User: The target is 4a-hydroxytetrahydrobiopterin dehydratase from Alicyclobacillus: MDTPVIEEVLQEWLQEHRDWSRQDKRIRKRFRFKTFPESIQFVNQVAEIAEEHNHHPFIQIDFRVVTLELTSWHARGITVLDLQLADKYDALVED
The starting binder is a nanobody: QVQLQESGGGLVQAGGSLRLSCAASGSITSRNIYTWYRQAPGKQREWVATMLRGGITAYASSVEGRFTLSRDNAKNTVYLQMNSLKPEDTAVYYCNLFKGGKDYWGQGTQVTVSS
How does it sit?

Model: All structures here are modeled, so every binding effect is a prediction, not a measurement. Numbering is sequential along each chain, without an antibody scheme.

The nanobody covers a mostly helical surface. In CDR1, Arg31 forms a salt bridge with target Glu94, Ile33 rests against Asp87 and Lys88, and Thr35 hydrogen-bonds to Gln84. Framework Trp47 covers target Met1 and Val80.

In CDR2, Leu52 nestles among target Trp13, Leu83, Gln84 and Asp87. Arg53 makes a backbone hydrogen bond to Asp87, touches Ala91 and pairs with Glu94. Ile56 lies along Glu12, Trp13 and Glu16, and Ala58 meets Val80.

In CDR3, Phe98 lies against target Ile49, Lys88 and Ala91, while Asp103 pairs with Lys88 near the like-charged Glu52.

User: Take this as the template, the best design so far. Leu52Ile alters the binder residue among target Trp13, Leu83, Gln84 and Asp87. Does it gain or lose predicted affinity?

Model: It loses a great deal, and no reliable binding pose emerges. Isoleucine is just as hydrophobic but branches nearer the backbone, which suggests that this pocket is particular about shape.

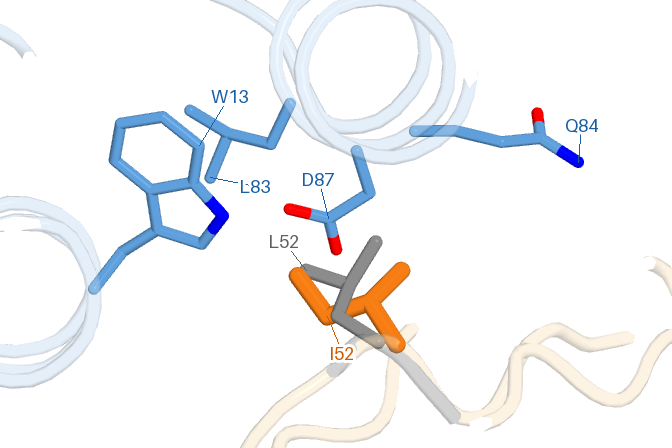
Leu52Ile beside target Trp13, Leu83, Gln84 and Asp87, with the old side chain gray, the new one orange and target residues blue. In every panel, a dashed line is a polar contact in that particular model; the description keeps to bonds found in a majority of the models.

User: Tyr34Val replaces a CDR1 residue with no lasting target contact. If built, would it be expected to beat the template?

Model: Most likely, yes, and it becomes the template. Val34 also stays clear of the target, so contacts don't explain the gain. It may help position its neighbors, Ile33 and Thr35.

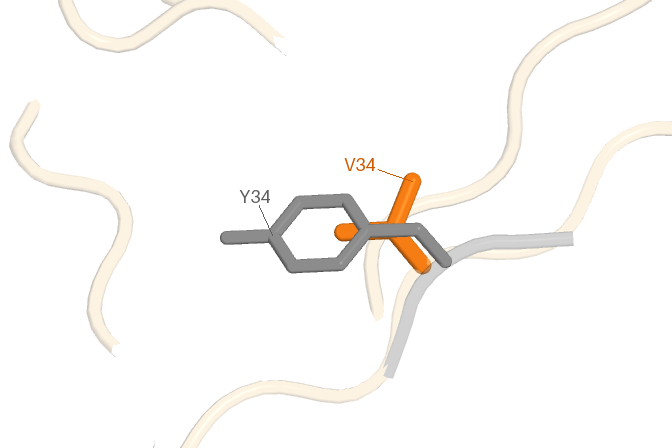
Tyr34Val, with no target residue near enough to draw.

User: Binder Ile33 rests against target Asp87 and Lys88. Does Ile33Leu weaken predicted binding?

Model: No, it is essentially unchanged, and Ile33 stays. Leucine keeps Lys88 and trades Asp87 for Gln84, apparently an even exchange between similarly sized side chains.

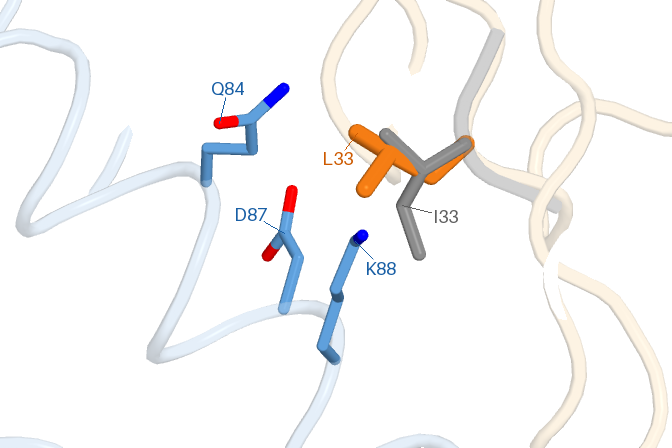
Ile33Leu beside target Gln84, Asp87 and Lys88.

User: Binder Phe98 touches target Ile49, Lys88 and Ala91. Is the predicted effect of Phe98Glu positive, negative or null?

Model: Strongly negative. Glutamate retains only Lys88. Binder Ile33 also shifts from Lys88 toward Gln84, and Leu52 loses Asp87. A nearby lysine might seem to invite an acid, but this spot probably wants a broad ring over its nonpolar atoms.

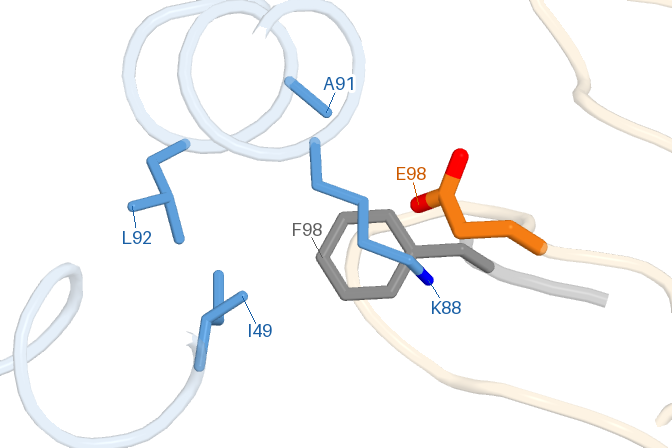
Phe98Glu beside target Ile49, Lys88, Ala91 and Leu92.

User: Imagine Arg53Tyr/Lys99Arg. Binder Arg53 engages target Asp87 and Glu94, while Lys99 has no stable contact. How would predicted affinity compare?

Model: It would be much lower. Tyr53 keeps the backbone hydrogen bond to Asp87 and leans against target Glu16 and His17, but the Glu94 salt bridge is gone. Arg99 makes no regular contact. The lost charge pair is a plausible cause, though neither substitution is tried alone.

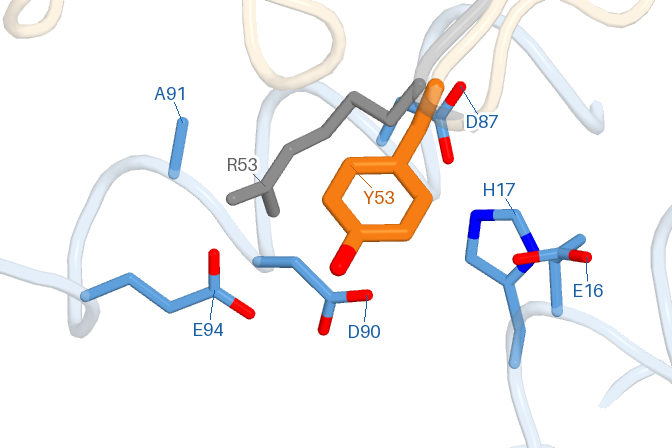
Arg53Tyr beside target Glu16, His17, Asp87 and Glu94.

User: Binder Asp103 pairs with target Lys88. Is Asp103Glu a predicted improvement?

Model: No, it's on par and is not adopted in this trial. The longer acid keeps the salt bridge and adds a hydrogen bond to target His53. It also lies near target Glu52, where repulsion may cancel the benefit.

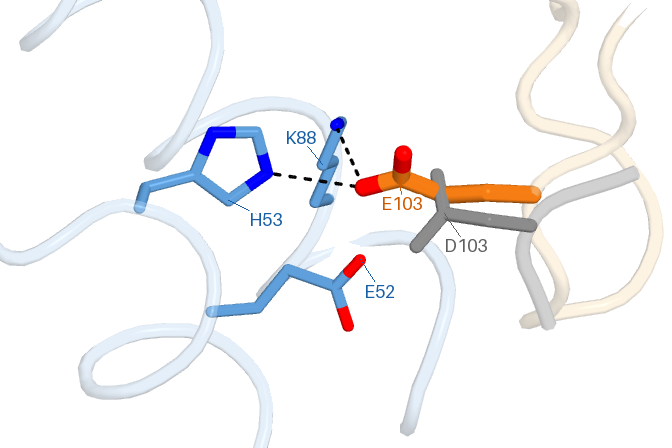
Asp103Glu beside target Glu52, His53 and Lys88.

User: Leu52Phe/Phe98Val changes both the leucine in the target's Trp13 pocket and the ring over Ile49, Lys88 and Ala91. Is predicted affinity gained or lost?

Model: It is lost, by a wide margin. Phe52 touches target Trp13, Val80 and Leu83 but leaves Gln84 and Asp87, and Val98 reaches only Lys88. Binder Ile33 loses Lys88, Ala58 loses Val80, and Arg53 loses its backbone bond to Asp87. Extra bulk at one site and too little at the other may unseat the binder.

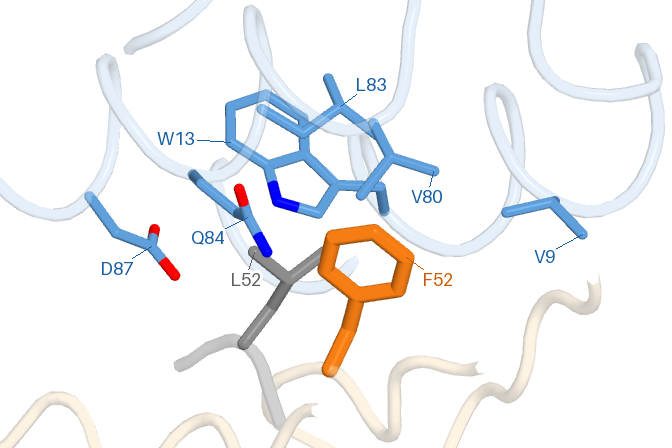
Leu52Phe beside target Trp13, Val80, Leu83, Gln84 and Asp87.

User: Next is Gly101Leu/Asp103Glu. Binder Gly101 only grazes target Leu92, and Asp103 pairs with Lys88. Would this be expected to outdo the template?

Model: Most likely, yes, and both substitutions carry forward. Leu101 settles against target Ala91 and Leu92, while Glu103 engages His53 and Lys88. Binder Leu52 gives up Asp87, and Phe98 gives up Ile49. Since Asp103Glu alone is neutral, the gain probably comes from leucine covering a hydrophobic patch that glycine leaves exposed.

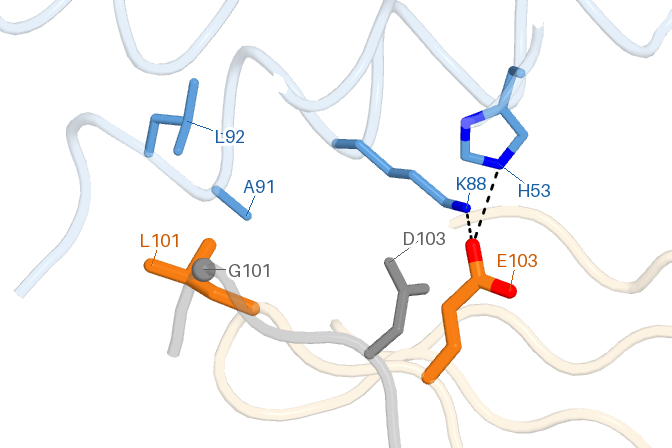
Gly101Leu/Asp103Glu beside target His53, Lys88, Ala91 and Leu92.

User: Binder Ile33 now touches target Gln84, Asp87 and Lys88, and Glu103 bonds to His53 and Lys88. Does Ile33Val/Glu103Leu make a weaker binder in the predictions?

Model: Yes, far weaker, with no dependable pose. Valine shortens a packing side chain and leucine cannot form a salt bridge, so either could be responsible.

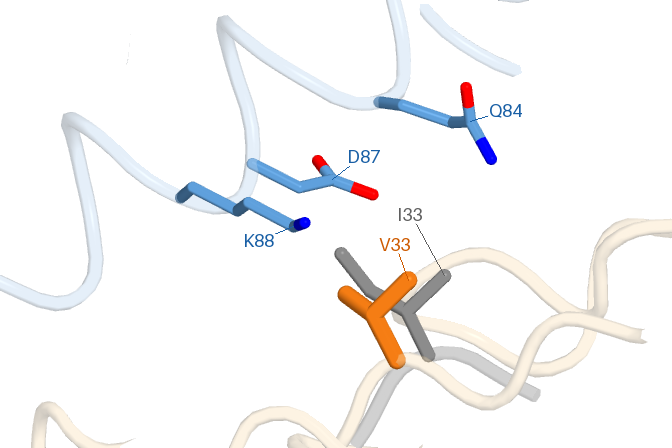
Ile33Val beside target Gln84, Asp87 and Lys88.

User: The template's Phe98 rests on target Lys88. Which way does Phe98Trp move predicted affinity, if at all?

Model: The effect is about null, so Phe98 stays. Tryptophan covers Lys88 and Ala91, and binder Leu52 picks up Val80. There seems to be room for a larger ring, but little reward.

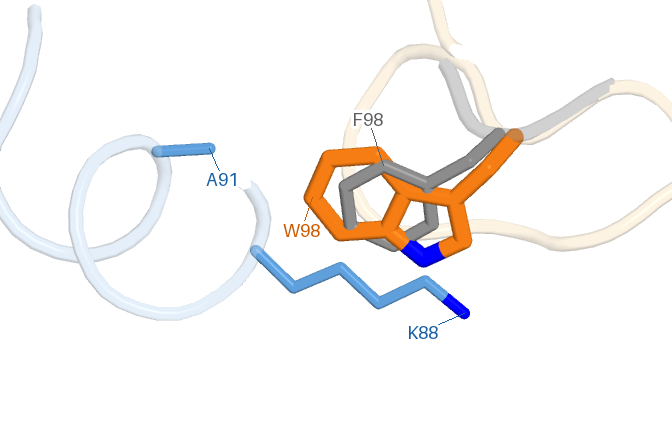
Phe98Trp beside target Lys88 and Ala91.

User: Imagine Thr35Ser/Leu52Arg. Binder Thr35 hydrogen-bonds to target Gln84, and Leu52 touches Trp13, Leu83 and Gln84. How would modeled affinity compare?

Model: It would be far lower, and the binder finds no convincing placement. Serine keeps a hydroxyl, whereas arginine brings charge to a largely hydrophobic pocket. That makes Arg52 the likelier cause, though this trial cannot separate them.

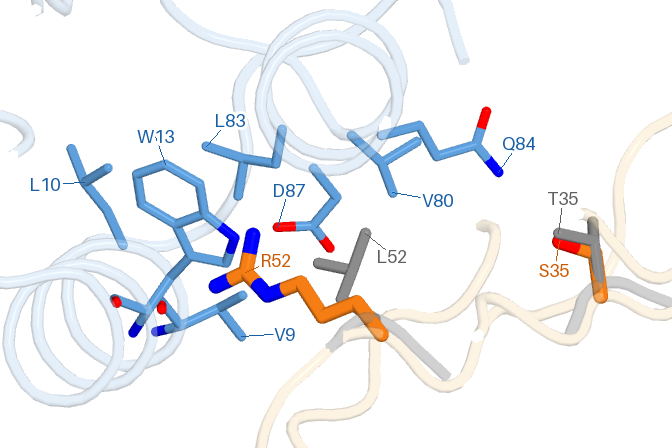
Thr35Ser/Leu52Arg overlaid on the template's pose, beside target Trp13, Val80, Leu83, Gln84 and Asp87.

User: Leu52Trp/Phe98Arg changes the same pocket leucine along with the ring on target Lys88. Is it a predicted improvement?

Model: No, it's a large step backward. Trp52 touches target Trp13, Val80 and Leu83 and hydrogen-bonds to Asp87, while Arg98 sets its positive charge against Lys88. Binder Arg53 gains His17 but loses its backbone bond to Asp87, Thr35 loses its bond to Gln84, and Ile33 loses Lys88. Crowding and repulsion may both contribute.

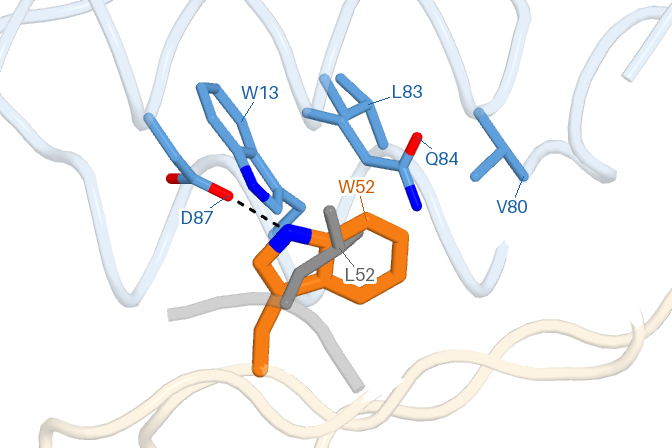
Leu52Trp beside target Trp13, Val80, Leu83, Gln84 and Asp87.

User: In the template's CDR2, Thr50 touches and hydrogen-bonds to target Gln84. Does Thr50Trp gain or lose predicted affinity?

Model: It loses heavily, leaving the pose unresolved. Tryptophan removes the hydroxyl and probably cannot fit so close to the target helix.

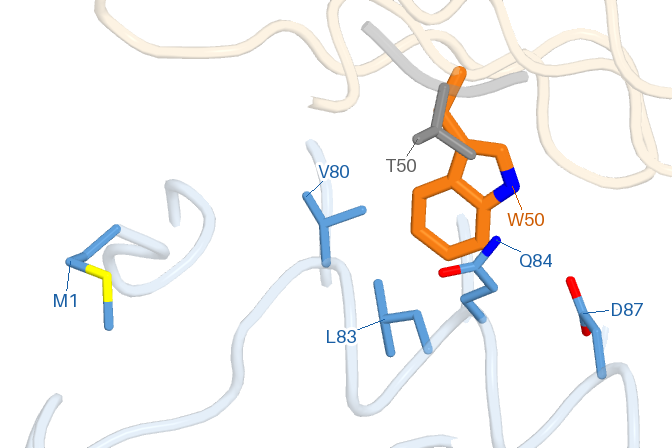
Thr50Trp beside target Met1, Val80, Leu83, Gln84 and Asp87.

User: Thr35Gln/Ala58Met replaces the binder threonine bonded to target Gln84 and the alanine against Val80. Would it be expected to beat the template?

Model: Probably not; it falls far short and has no trustworthy pose. Both side chains grow where short ones already reach the target, so crowding at either site is plausible.

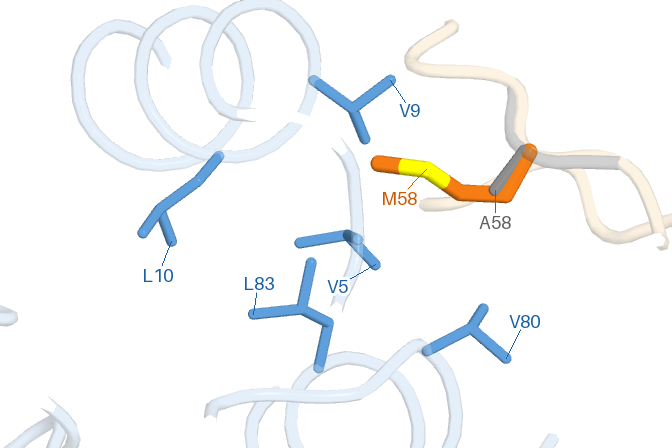
Ala58Met overlaid on the template's pose, beside target Val5, Val9, Leu10, Val80 and Leu83.

User: Binder Ala58 meets target Val80, and Glu103 bonds to His53 and Lys88. Does Ala58Val/Glu103Ile weaken predicted binding?

Model: Yes, greatly. Val58 still meets Val80, but Ile103 merely brushes target Glu52 and Lys88, and binder Thr35 loses its bond to Gln84. Both variants lacking an acid at 103 fare badly, which suggests that the charge matters, although each carries a second substitution.

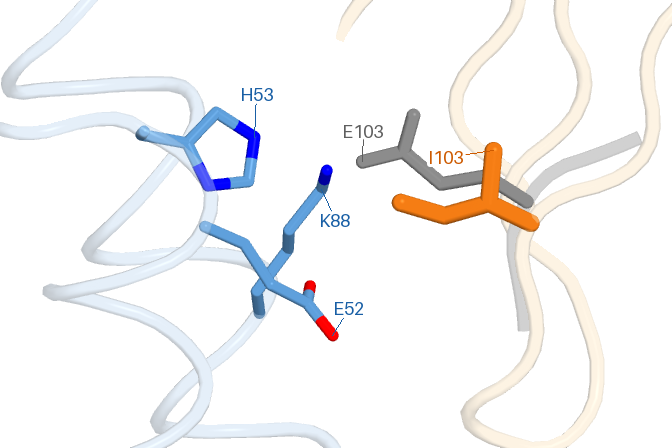
Glu103Ile beside target Glu52, His53 and Lys88.

User: Binder Arg31 pairs with target Glu94, and Leu52 sits against Trp13, Leu83 and Gln84. Is the predicted effect of Arg31Lys/Leu52Asn positive, negative or null?

Model: Sharply negative, with no settled pose. Lysine preserves the charge, while asparagine puts a polar amide against nonpolar pocket walls. Asn52 is the more suspect, but Lys31 is not cleared.

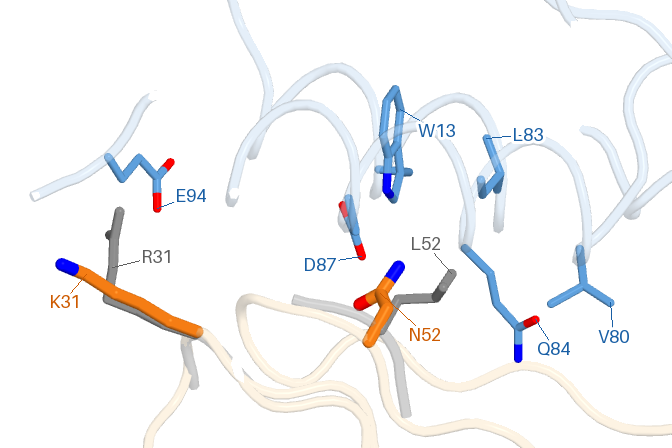
Arg31Lys/Leu52Asn overlaid on the template's pose, beside target Trp13, Leu83, Gln84, Asp87 and Glu94.

User: Imagine only Ile33Phe, where the binder touches target Gln84, Asp87 and Lys88. How would predicted affinity compare?

Model: It would be much lower, and the placement becomes uncertain. Since leucine is tolerated here, the rigid ring is probably too bulky to lie against the helix.

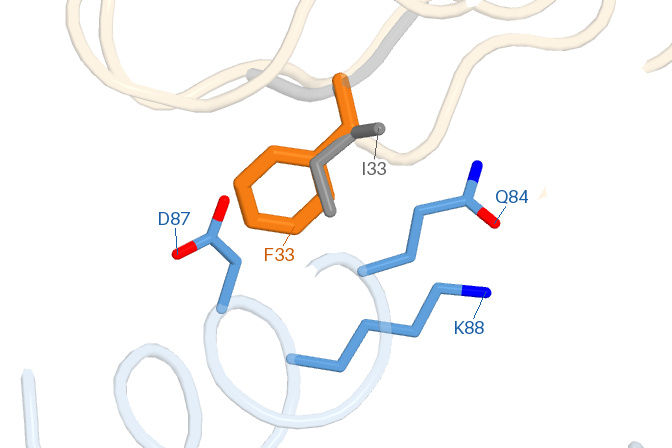
Ile33Phe beside target Gln84, Asp87 and Lys88.

User: In Ser30Asp/Phe98Tyr, binder Ser30 has no consistent target contact and Phe98 rests on Lys88. Is this a predicted improvement?

Model: Yes, and it becomes the template. Asp30 makes no stable contact, and Tyr98 rests on Lys88 as phenylalanine does. The contacts don't account for the gain, and neither substitution can be credited alone.

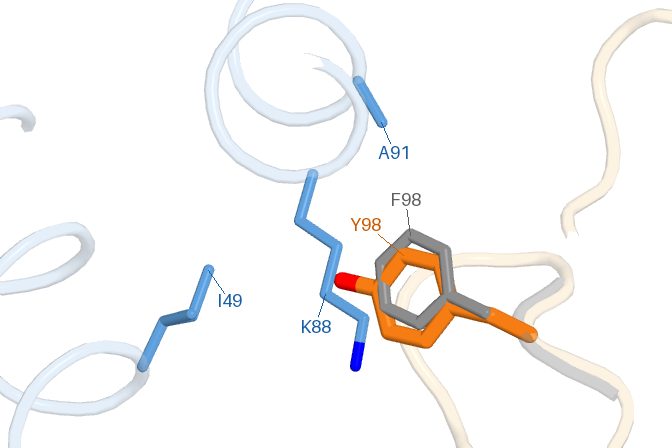
Phe98Tyr beside target Ile49, Lys88 and Ala91.

User: Which design is best overall?

Model: That last one, carrying Ser30Asp/Tyr34Val/Phe98Tyr/Gly101Leu/Asp103Glu. It is predicted to bind far better than the start, with a confidently modeled interface.
Its sequence is: QVQLQESGGGLVQAGGSLRLSCAASGSITDRNIVTWYRQAPGKQREWVATMLRGGITAYASSVEGRFTLSRDNAKNTVYLQMNSLKPEDTAVYYCNLYKGLKEYWGQGTQVTVSS

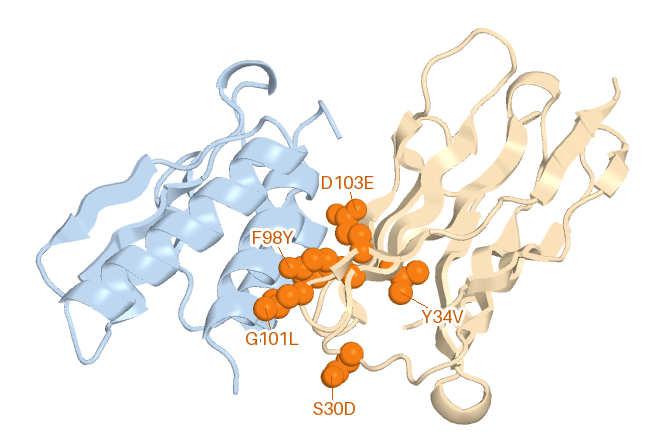
The whole final complex, with the target pale blue, the binder pale orange and side chains that differ from the start as orange spheres.

User: What does this target want from a binder?

Model: The predictions favor a close fit along the target helix running from Val80 to Leu92. Binder position 52 prefers leucine, set against Trp13, Leu83 and Gln84. Every variant replacing it fares much worse, though only isoleucine is tried alone. Position 33 takes isoleucine or leucine, and small threonines at 35 and 50 suit Gln84. Binder Trp47, Ile56 and Ala58 extend the packing over Met1, Trp13 and Val80.

In CDR3, they favor an aromatic ring at 98 over target Lys88, leucine at 101 on Ala91 and Leu92, and an acid at 103 to pair with Lys88. Arginines at binder 31 and 53 complement target Glu94. Valine at binder 34 helps without direct contact.

They argue against bulky rings at binder 33 and 50, any reshaping of 52, and charge at 98. With less certainty, since these changes come in pairs, they also discourage long side chains at 35 and 58 and giving up the salt bridges at 53 and 103.